Shaping an antibody against a Bordetella DUF1488 protein

A cysteine sits on a strand of this DUF1488 family protein from Bordetella, just after a proline and a stretch rich in aspartates. That strand and its neighbours form the site addressed here by an antibody Fv.

The target sequence: MFDETARFSPNPKGVAFAFDDRGGDPCVGWVSVDALAELMGKDLSQSEALAAYEKHFCRIHAIVERKISVSQGSRVFVEDLFGA

The starting antibody: VH: EVQLQESGPSLVKPSQTLSLTCSVTGDSVTSGYWSWIRKFPGNKLEYMGYIDSGGDTFYHPSLKSRISITRDTSKNQYYLQLNSVTTEDTATYYCARISKNYWGQGTSVTVSS VL: DIVLTQSPATLSVTPGDSVSLSCRASQSVSSRLHWYQQKSHESPRLLIKYASTSLSGIPSRFSGSGSGTDFTLSINSVETEDFGMYFCQQVHGAHWTFGGGTKLEIK

Predicted complex (target, then binder):
Amino acid sequence: MFDETARFSPNPKGVAFAFDDRGGDPCVGWVSVDALAELMGKDLSQSEALAAYEKHFCRIHAIVERKISVSQGSRVFVEDLFGA
Amino acid sequence: EVQLQESGPSLVKPSQTLSLTCSVTGDSVTSGYWSWIRKFPGNKLEYMGYIDSGGDTFYHPSLKSRISITRDTSKNQYYLQLNSVTTEDTATYYCARISKNYWGQGTSVTVSS
Amino acid sequence: DIVLTQSPATLSVTPGDSVSLSCRASQSVSSRLHWYQQKSHESPRLLIKYASTSLSGIPSRFSGSGSGTDFTLSINSVETEDFGMYFCQQVHGAHWTFGGGTKLEIK
């Protein structure tokens, strides 16, 4: 289920969202507007970025969980969309 | 046993930067979420932010323009920097690994001319 | 911002009494509500995470319940070591806040 409290976060531009890591710790993840634009194939407004997060949250959350498990942080950038 | 200890100045002048160090022994600062919390006079708590295992930070939105949390993994320390302090930043500051209940003893910081 | 209102502000009890401390959120936080204890001259400690999950080493007399906007910390048979401050914290979204606290004191 996507995080309905997700918010646009400027500087840098992205969407911040709540999740729990595998250890049960509360966390705040983040996905760049550029990564969301890559998923959508177009430039995005602020409201479109929130909608793109909601549309793709399963993939975004899976990337965050994987990055945390290998100590690579909780932020999703364009390059993370193409990693193994 | 895991131990956390805050260190830094007890008195800071308004408009200056407050800089605190949390020294960690018994666990790595890269092994989870390492937080700063402060307690104001009058028993009010504020969650300030954390640094995660990968070095990414989360900050309370009201502090985002003034706060920086960093770490030095070779020293096993993490740091709080709070810019442009006012008397309203007078508080006891705690470093913590909250989900494991590892807490520093707290350090009292007064912001005063 | 989500405001957490704790009541009562002060609760005076005799050891052996059972008590309930209330935390009410201004909007739903689901179950993303934690409870902390802070005794005089000590650091805070986390007692209950996610409304009802006790941390390791927390005495079984502490329990939490609730979801949405209404949460309760229960202490069955208060012991002398339990006196101090109790705070709730919500971790819903990206703006984590604490309640104002309840002081548990000896009657």

Every structure and outcome below is computed, with nothing measured at the bench. Numbering runs sequentially along each chain. Each variant is built on the baseline, the best design so far, and its swaps carry forward only if it ranks higher.

1. How does light-chain R32Y fare against the baseline? It is predicted to fare far worse. The CDR-L1 arginine forms a salt bridge with target D20, and with tyrosine the model finds no reliable placement for the antibody. Losing the positive charge is a likely cause.

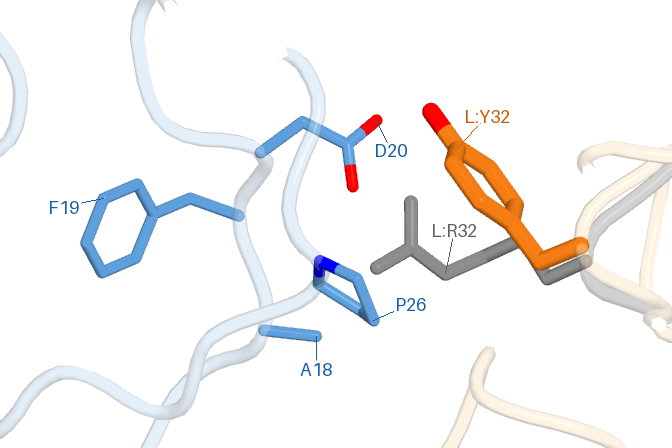
Light-chain R32Y is overlaid on the baseline pose, with the old side chain gray, the new one orange, and target A18, F19, D20 and P26 blue. The close-ups each come from a single predicted structure, whose polar contacts are dashed; the discussion ignores those that don't recur across predictions.

2. Where does heavy-chain D56T rank? Far below the baseline in predicted binding. This CDR-H2 aspartate lies against target G73 and R75 and hydrogen-bonds to the backbone of S74 and R75. Threonine leaves the complex uncertain, perhaps because a neutral, branched side chain suits that loop poorly.

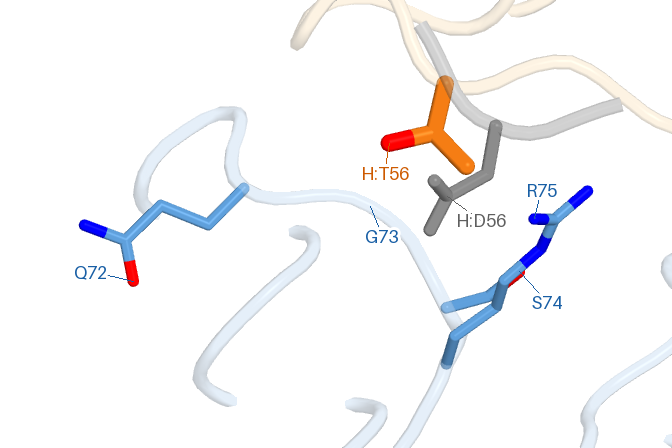
Heavy-chain D56T is shown beside target Q72, G73, S74 and R75.

3. How does heavy-chain Y33Q with light-chain W96L change binding? It sharply erodes predicted binding. The tyrosine hydrogen-bonds to target D21 and touches D25 and C27, while the tryptophan covers target P26, C27 and V28. No dependable pose remains, and either lost ring could be responsible.

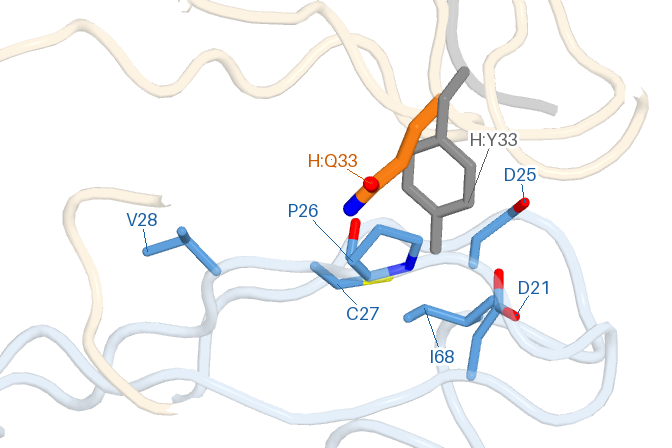
Heavy-chain Y33Q appears with target D21, D25 and C27.

4. Is light-chain H92Q a stronger binder or a weaker one? Neither, by prediction. Glutamine keeps this CDR-L3 position's contact with target T5 and adds a hydrogen bond to D3. Neighbouring loop residues gain contact with target A16 and R7 but give some up at V28, and the baseline stands.

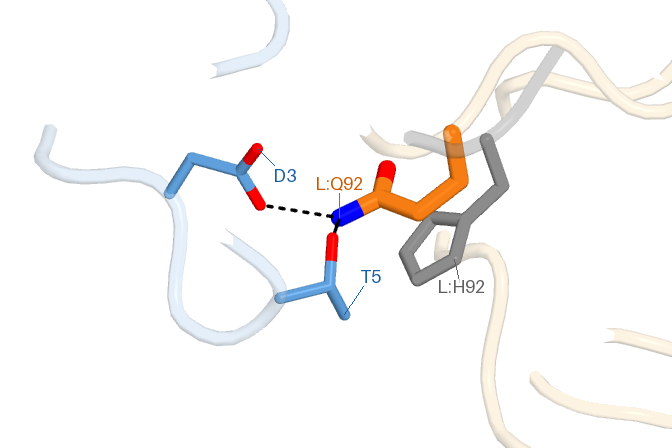
Light-chain H92Q is shown near target D3 and T5.

5. Is heavy-chain F58L affinity-enhancing, affinity-reducing or neutral? The model calls it affinity-reducing. The CDR-H2 phenylalanine rests on target V28, and leucine yields no trustworthy pose. Both are hydrophobic, so the ring's size or shape may matter.

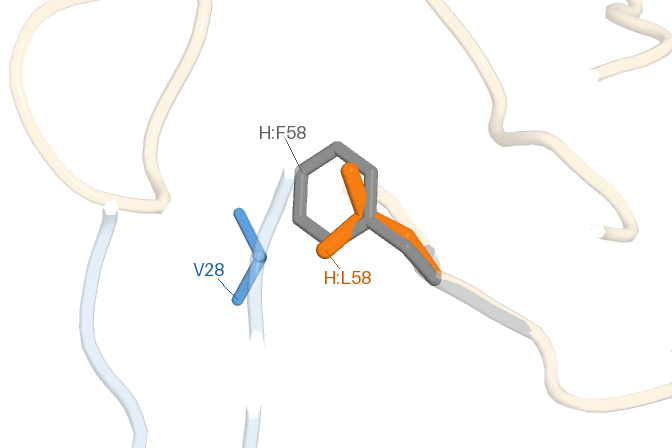
Heavy-chain F58L appears beside target V28.

6. How does light-chain G93P fare? Far worse, the model predicts. This CDR-L3 glycine only grazes target T5, A18 and V28, yet proline leaves the docking unresolved. Its restricted backbone may distort the loop.

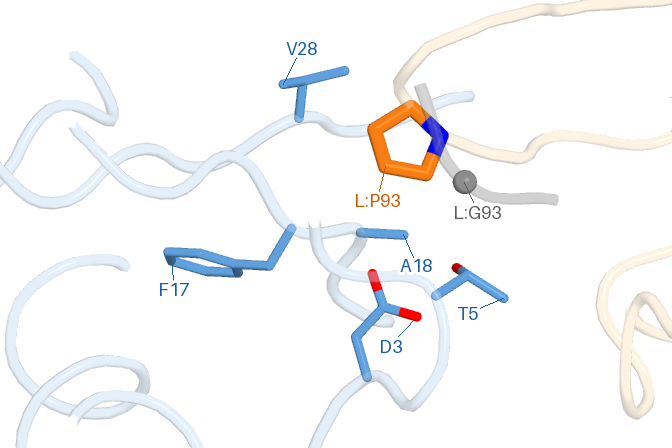
Light-chain G93P is drawn with target T5, A18 and V28.

7. How should light-chain N32, from the swap R32N, rank against the baseline? Far below it in computed binding. Asparagine is polar but short and uncharged, so it cannot reproduce the salt bridge to target D20, and no clear pose emerges. Polarity alone seems insufficient here.

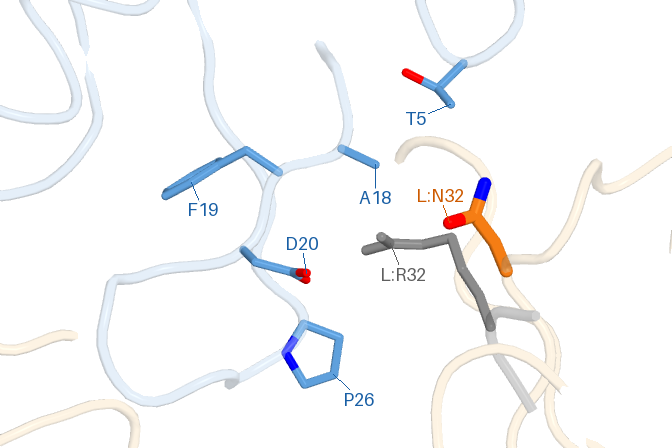
Light-chain R32N is shown with target F19, D20 and P26.

8. What does heavy-chain G54D/F58Y with light-chain A94N do to binding? It is expected to erode it severely. The glycine skirts target S71, Q72 and G73, while the phenylalanine and alanine both meet target V28. Added polarity around that valine may be costly, but with no settled pose, the swaps' roles remain unclear.

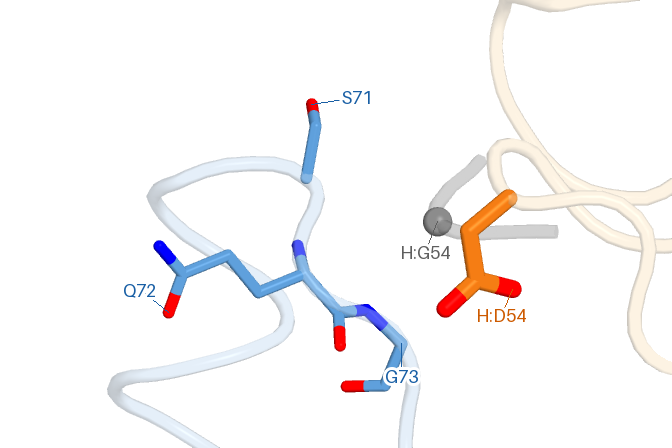
Heavy-chain G54D appears alongside target S71, Q72 and G73.

9. Does light-chain G93N make a stronger or weaker binder? Neither, as modelled binding is about equal. Asparagine makes fuller contact with target T5, while light-chain H92 loses T5 and light-chain Y50 loses target P26. Glycine stays in the baseline, though it appears not to be essential.

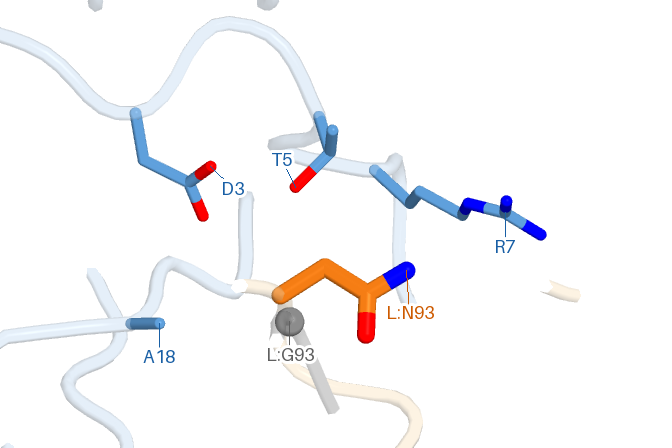
Light-chain G93N is drawn near target D3, T5, R7 and A18.

10. Does heavy-chain Y50L with light-chain R32L enhance affinity, reduce it or leave it alone? It greatly reduces predicted affinity. The swaps remove a tyrosine that touches target C27 and hydrogen-bonds to the V28 backbone, along with the charge facing target D20. The model cannot place this variant reliably, and the tyrosine's own share is unknown.

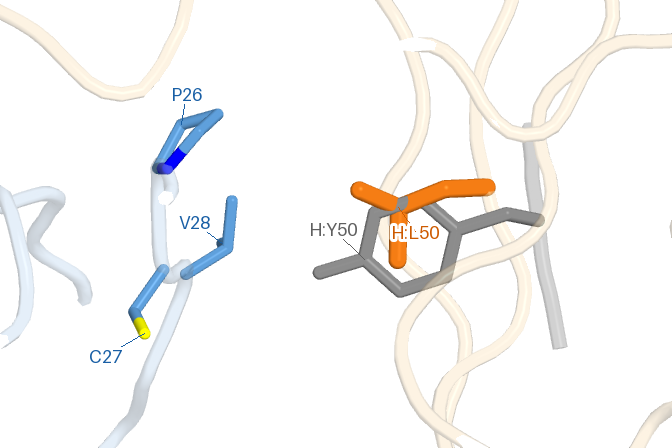
Heavy-chain Y50L is shown against target P26, C27 and V28.

11. How does light-chain A94L fare against the baseline? It is predicted to fare far better and becomes the new baseline. Alanine reaches only target V28, whereas leucine also meets R7, A16, F17 and A18. The larger hydrophobic side chain probably fills spare room over these strands, outweighing lost contacts between light-chain Y50 and target P26, and light-chain W96 and target V28.

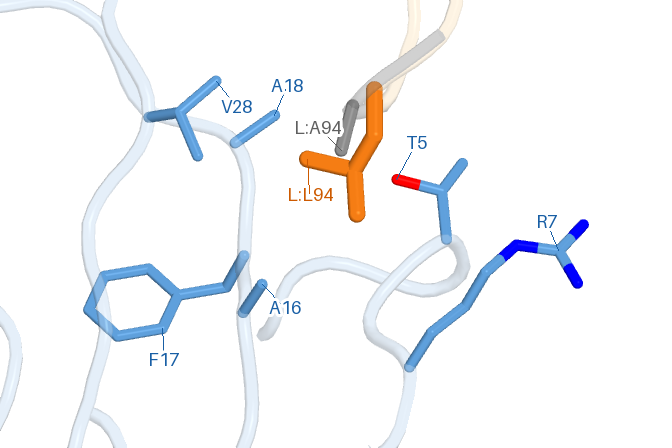
Light-chain A94L appears among target R7, A16, F17, A18 and V28.

12. Where does light-chain R32K rank? About level with the baseline in the model, so arginine stays. Lysine only brushes target D20, while light-chain Y50 regains target P26. Given the results with tyrosine and asparagine, a nearby positive charge may matter more than a close salt bridge.

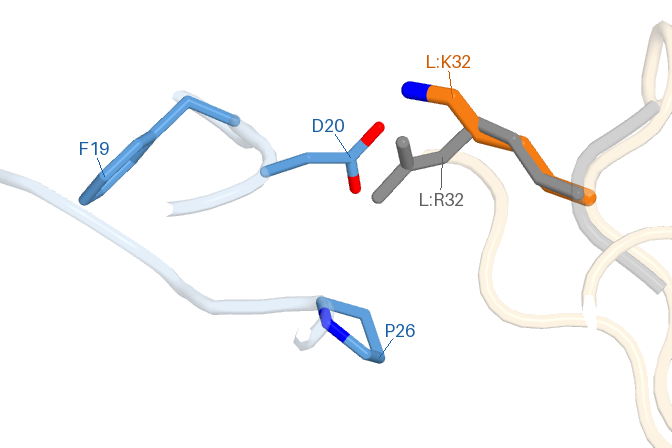
Light-chain R32K is drawn beside target F19, D20 and P26.

13. How does light-chain S31D/Y50F/H92Y change binding? It boosts predicted binding, and all three swaps carry forward. In CDR-L2, phenylalanine gives up tyrosine's hydrogen bonds to target D20 and the G24 backbone and settles on P26. Light-chain Y92 keeps the contact with target T5, position 31 has no lasting contact either way, and heavy-chain S99 loses its hydrogen bond to target D25. Nonpolar contact with the proline may help, but no swap is isolated.

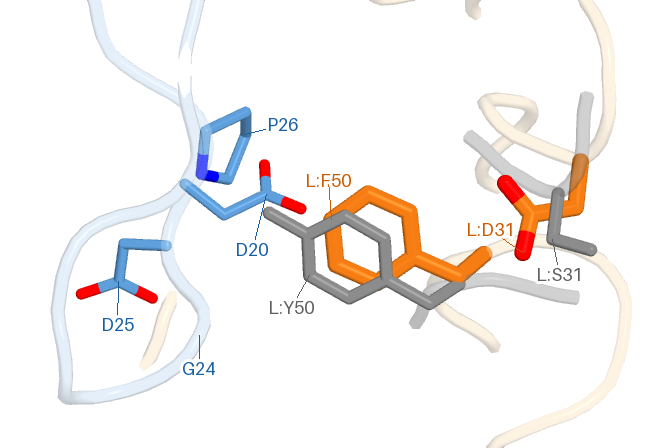
Light-chain S31D/Y50F is shown with target D20, G24, D25 and P26.

14. Is heavy-chain G54S with light-chain F50Y/W96L stronger or weaker than the baseline? Much weaker, by prediction. Serine meets target Q72 and tyrosine recovers its hydrogen bond to target D20, but leucine holds only target P26, losing C27. Despite some gains elsewhere, heavy-chain Y33 and D52 lose hydrogen bonds to target D21 and S74. Removing the tryptophan may unsettle the interface, though that swap is never tested alone.

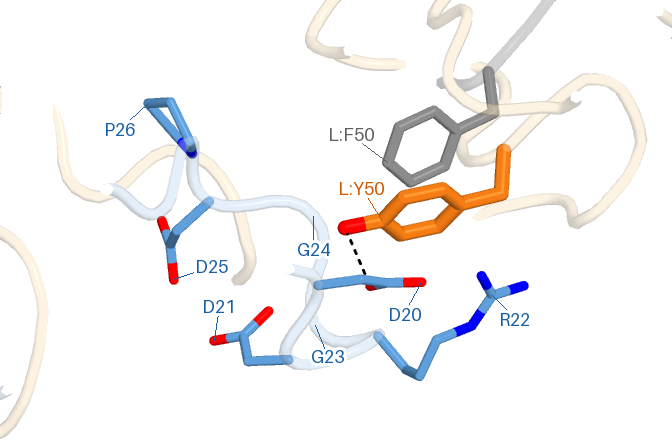
Light-chain F50Y appears near target D20, R22 and P26.

15. Is heavy-chain R97K/S99E enhancing, reducing or neutral for affinity? It is computed to be enhancing and becomes the baseline. Both old CDR-H3 residues only skim target D25. Lysine makes no steady contact, while glutamate presses against D25 and heavy-chain Y33 loses touch with it. Neighbouring negative charges should repel, so the contacts do not explain this gain.

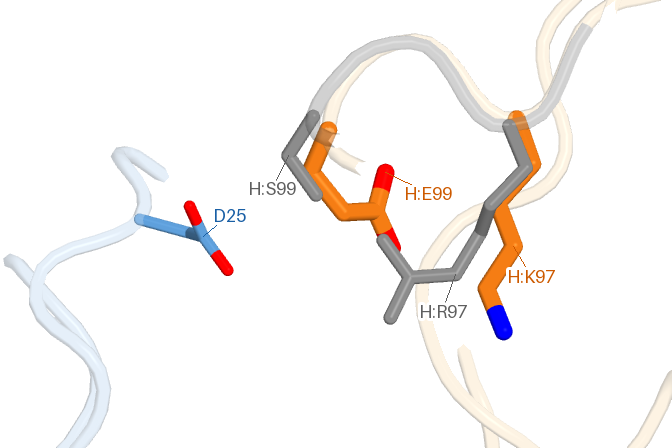
Heavy-chain R97K/S99E is drawn with target D25.

16. How does light-chain F50L/G93D/L94V fare? Far worse in the prediction. Leucine at 50 loses target P26, aspartate forms a salt bridge with target R7, and valine reaches the same target residues as the leucine it replaces. Heavy-chain D56 also trades its salt bridge with target R75 for a backbone hydrogen bond. Smaller hydrophobic side chains may fit less snugly, but the effects cannot be separated.

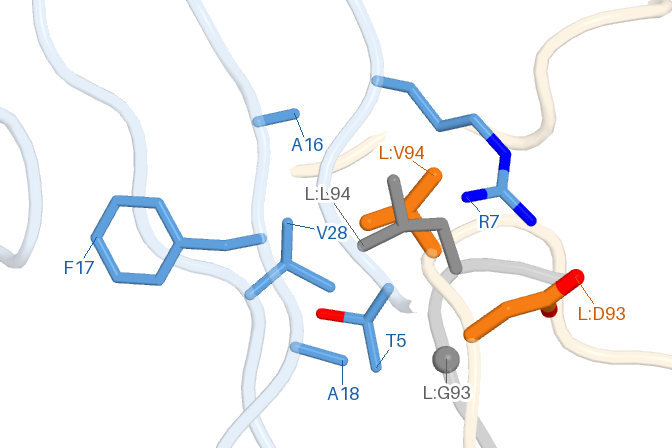
Light-chain G93D/L94V is shown among target R7, A16, F17, A18 and V28.

17. Where does heavy-chain Y33W with light-chain R32K/W96F rank? Far below the baseline in predicted binding, with no convincing pose. Lysine alone is tolerated in variant 12, so suspicion falls on the rings around target D21, P26 and C27. Being aromatic may not be enough when size and hydrogen bonding change.

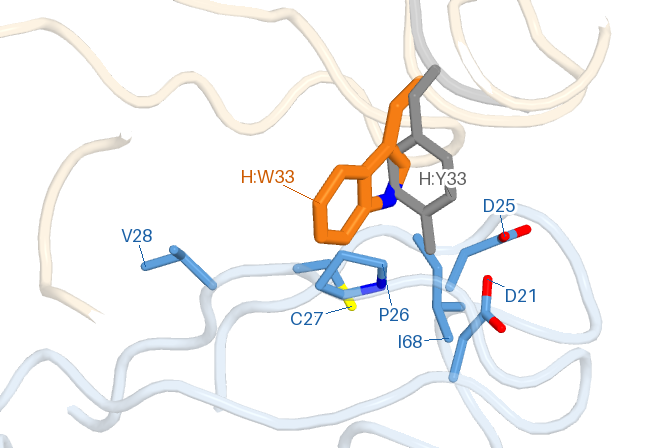
Heavy-chain Y33W is overlaid on the baseline pose near target D21, P26 and C27.

18. What does heavy-chain Y33R/D56V do to binding? It sharply erodes modelled binding. Arginine keeps contact with target C27 and forms a salt bridge with D21. Valine touches target G73 and R75 but lacks aspartate's salt bridge to R75 and hydrogen bond to the S74 backbone. That loss plausibly echoes variant 2, although the arginine may contribute.

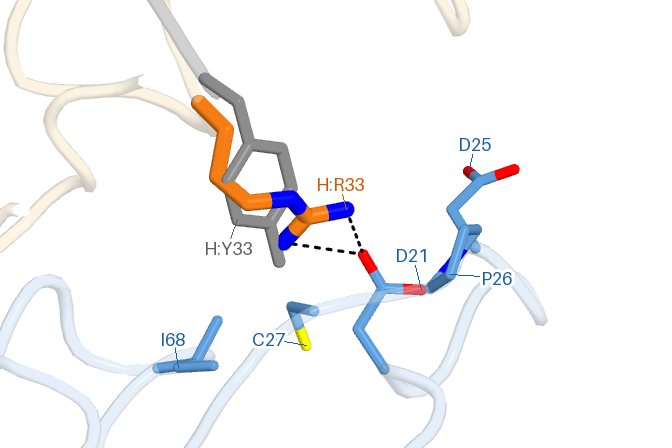
Heavy-chain Y33R appears with target D21, D25 and C27.

The best design is variant 15, which carries light-chain S31D/Y50F/H92Y/A94L and heavy-chain R97K/S99E. It is predicted to bind far better than the start, with a confidently modelled interface.

Its sequence: VH: EVQLQESGPSLVKPSQTLSLTCSVTGDSVTSGYWSWIRKFPGNKLEYMGYIDSGGDTFYHPSLKSRISITRDTSKNQYYLQLNSVTTEDTATYYCAKIEKNYWGQGTSVTVSS VL: DIVLTQSPATLSVTPGDSVSLSCRASQSVSDRLHWYQQKSHESPRLLIKFASTSLSGIPSRFSGSGSGTDFTLSINSVETEDFGMYFCQQVYGLHWTFGGGTKLEIK

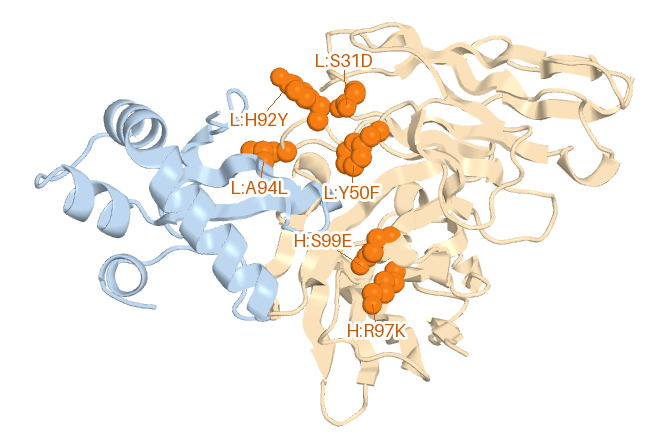
The final complex shows the target in pale blue and the antibody in pale orange, with side chains changed from the start as orange spheres.

The predictions favor hydrophobic cover over this target's strands. The clearest case is leucine at light-chain 94, spanning target R7, A16 to A18, and V28. Aromatic residues line the cysteine's strand: light-chain F50 and W96 at target P26, heavy-chain Y33 and Y50 at target C27, and heavy-chain F58 at target V28. Of these rings, only F58 is tested alone.

Around that core, the predictions favor a positive residue at light-chain 32, facing target D20, and aspartate at heavy-chain 56, facing target S74 and R75. Light-chain S31D/Y50F/H92Y and heavy-chain R97K/S99E are supported only as sets. Light-chain 92 and 93 allow some variation near target T5. The changes to avoid are proline at light-chain 93, neutral residues at light-chain 32 or heavy-chain 56, and shrinking or reshaping the central rings, even when a new salt bridge comes in exchange.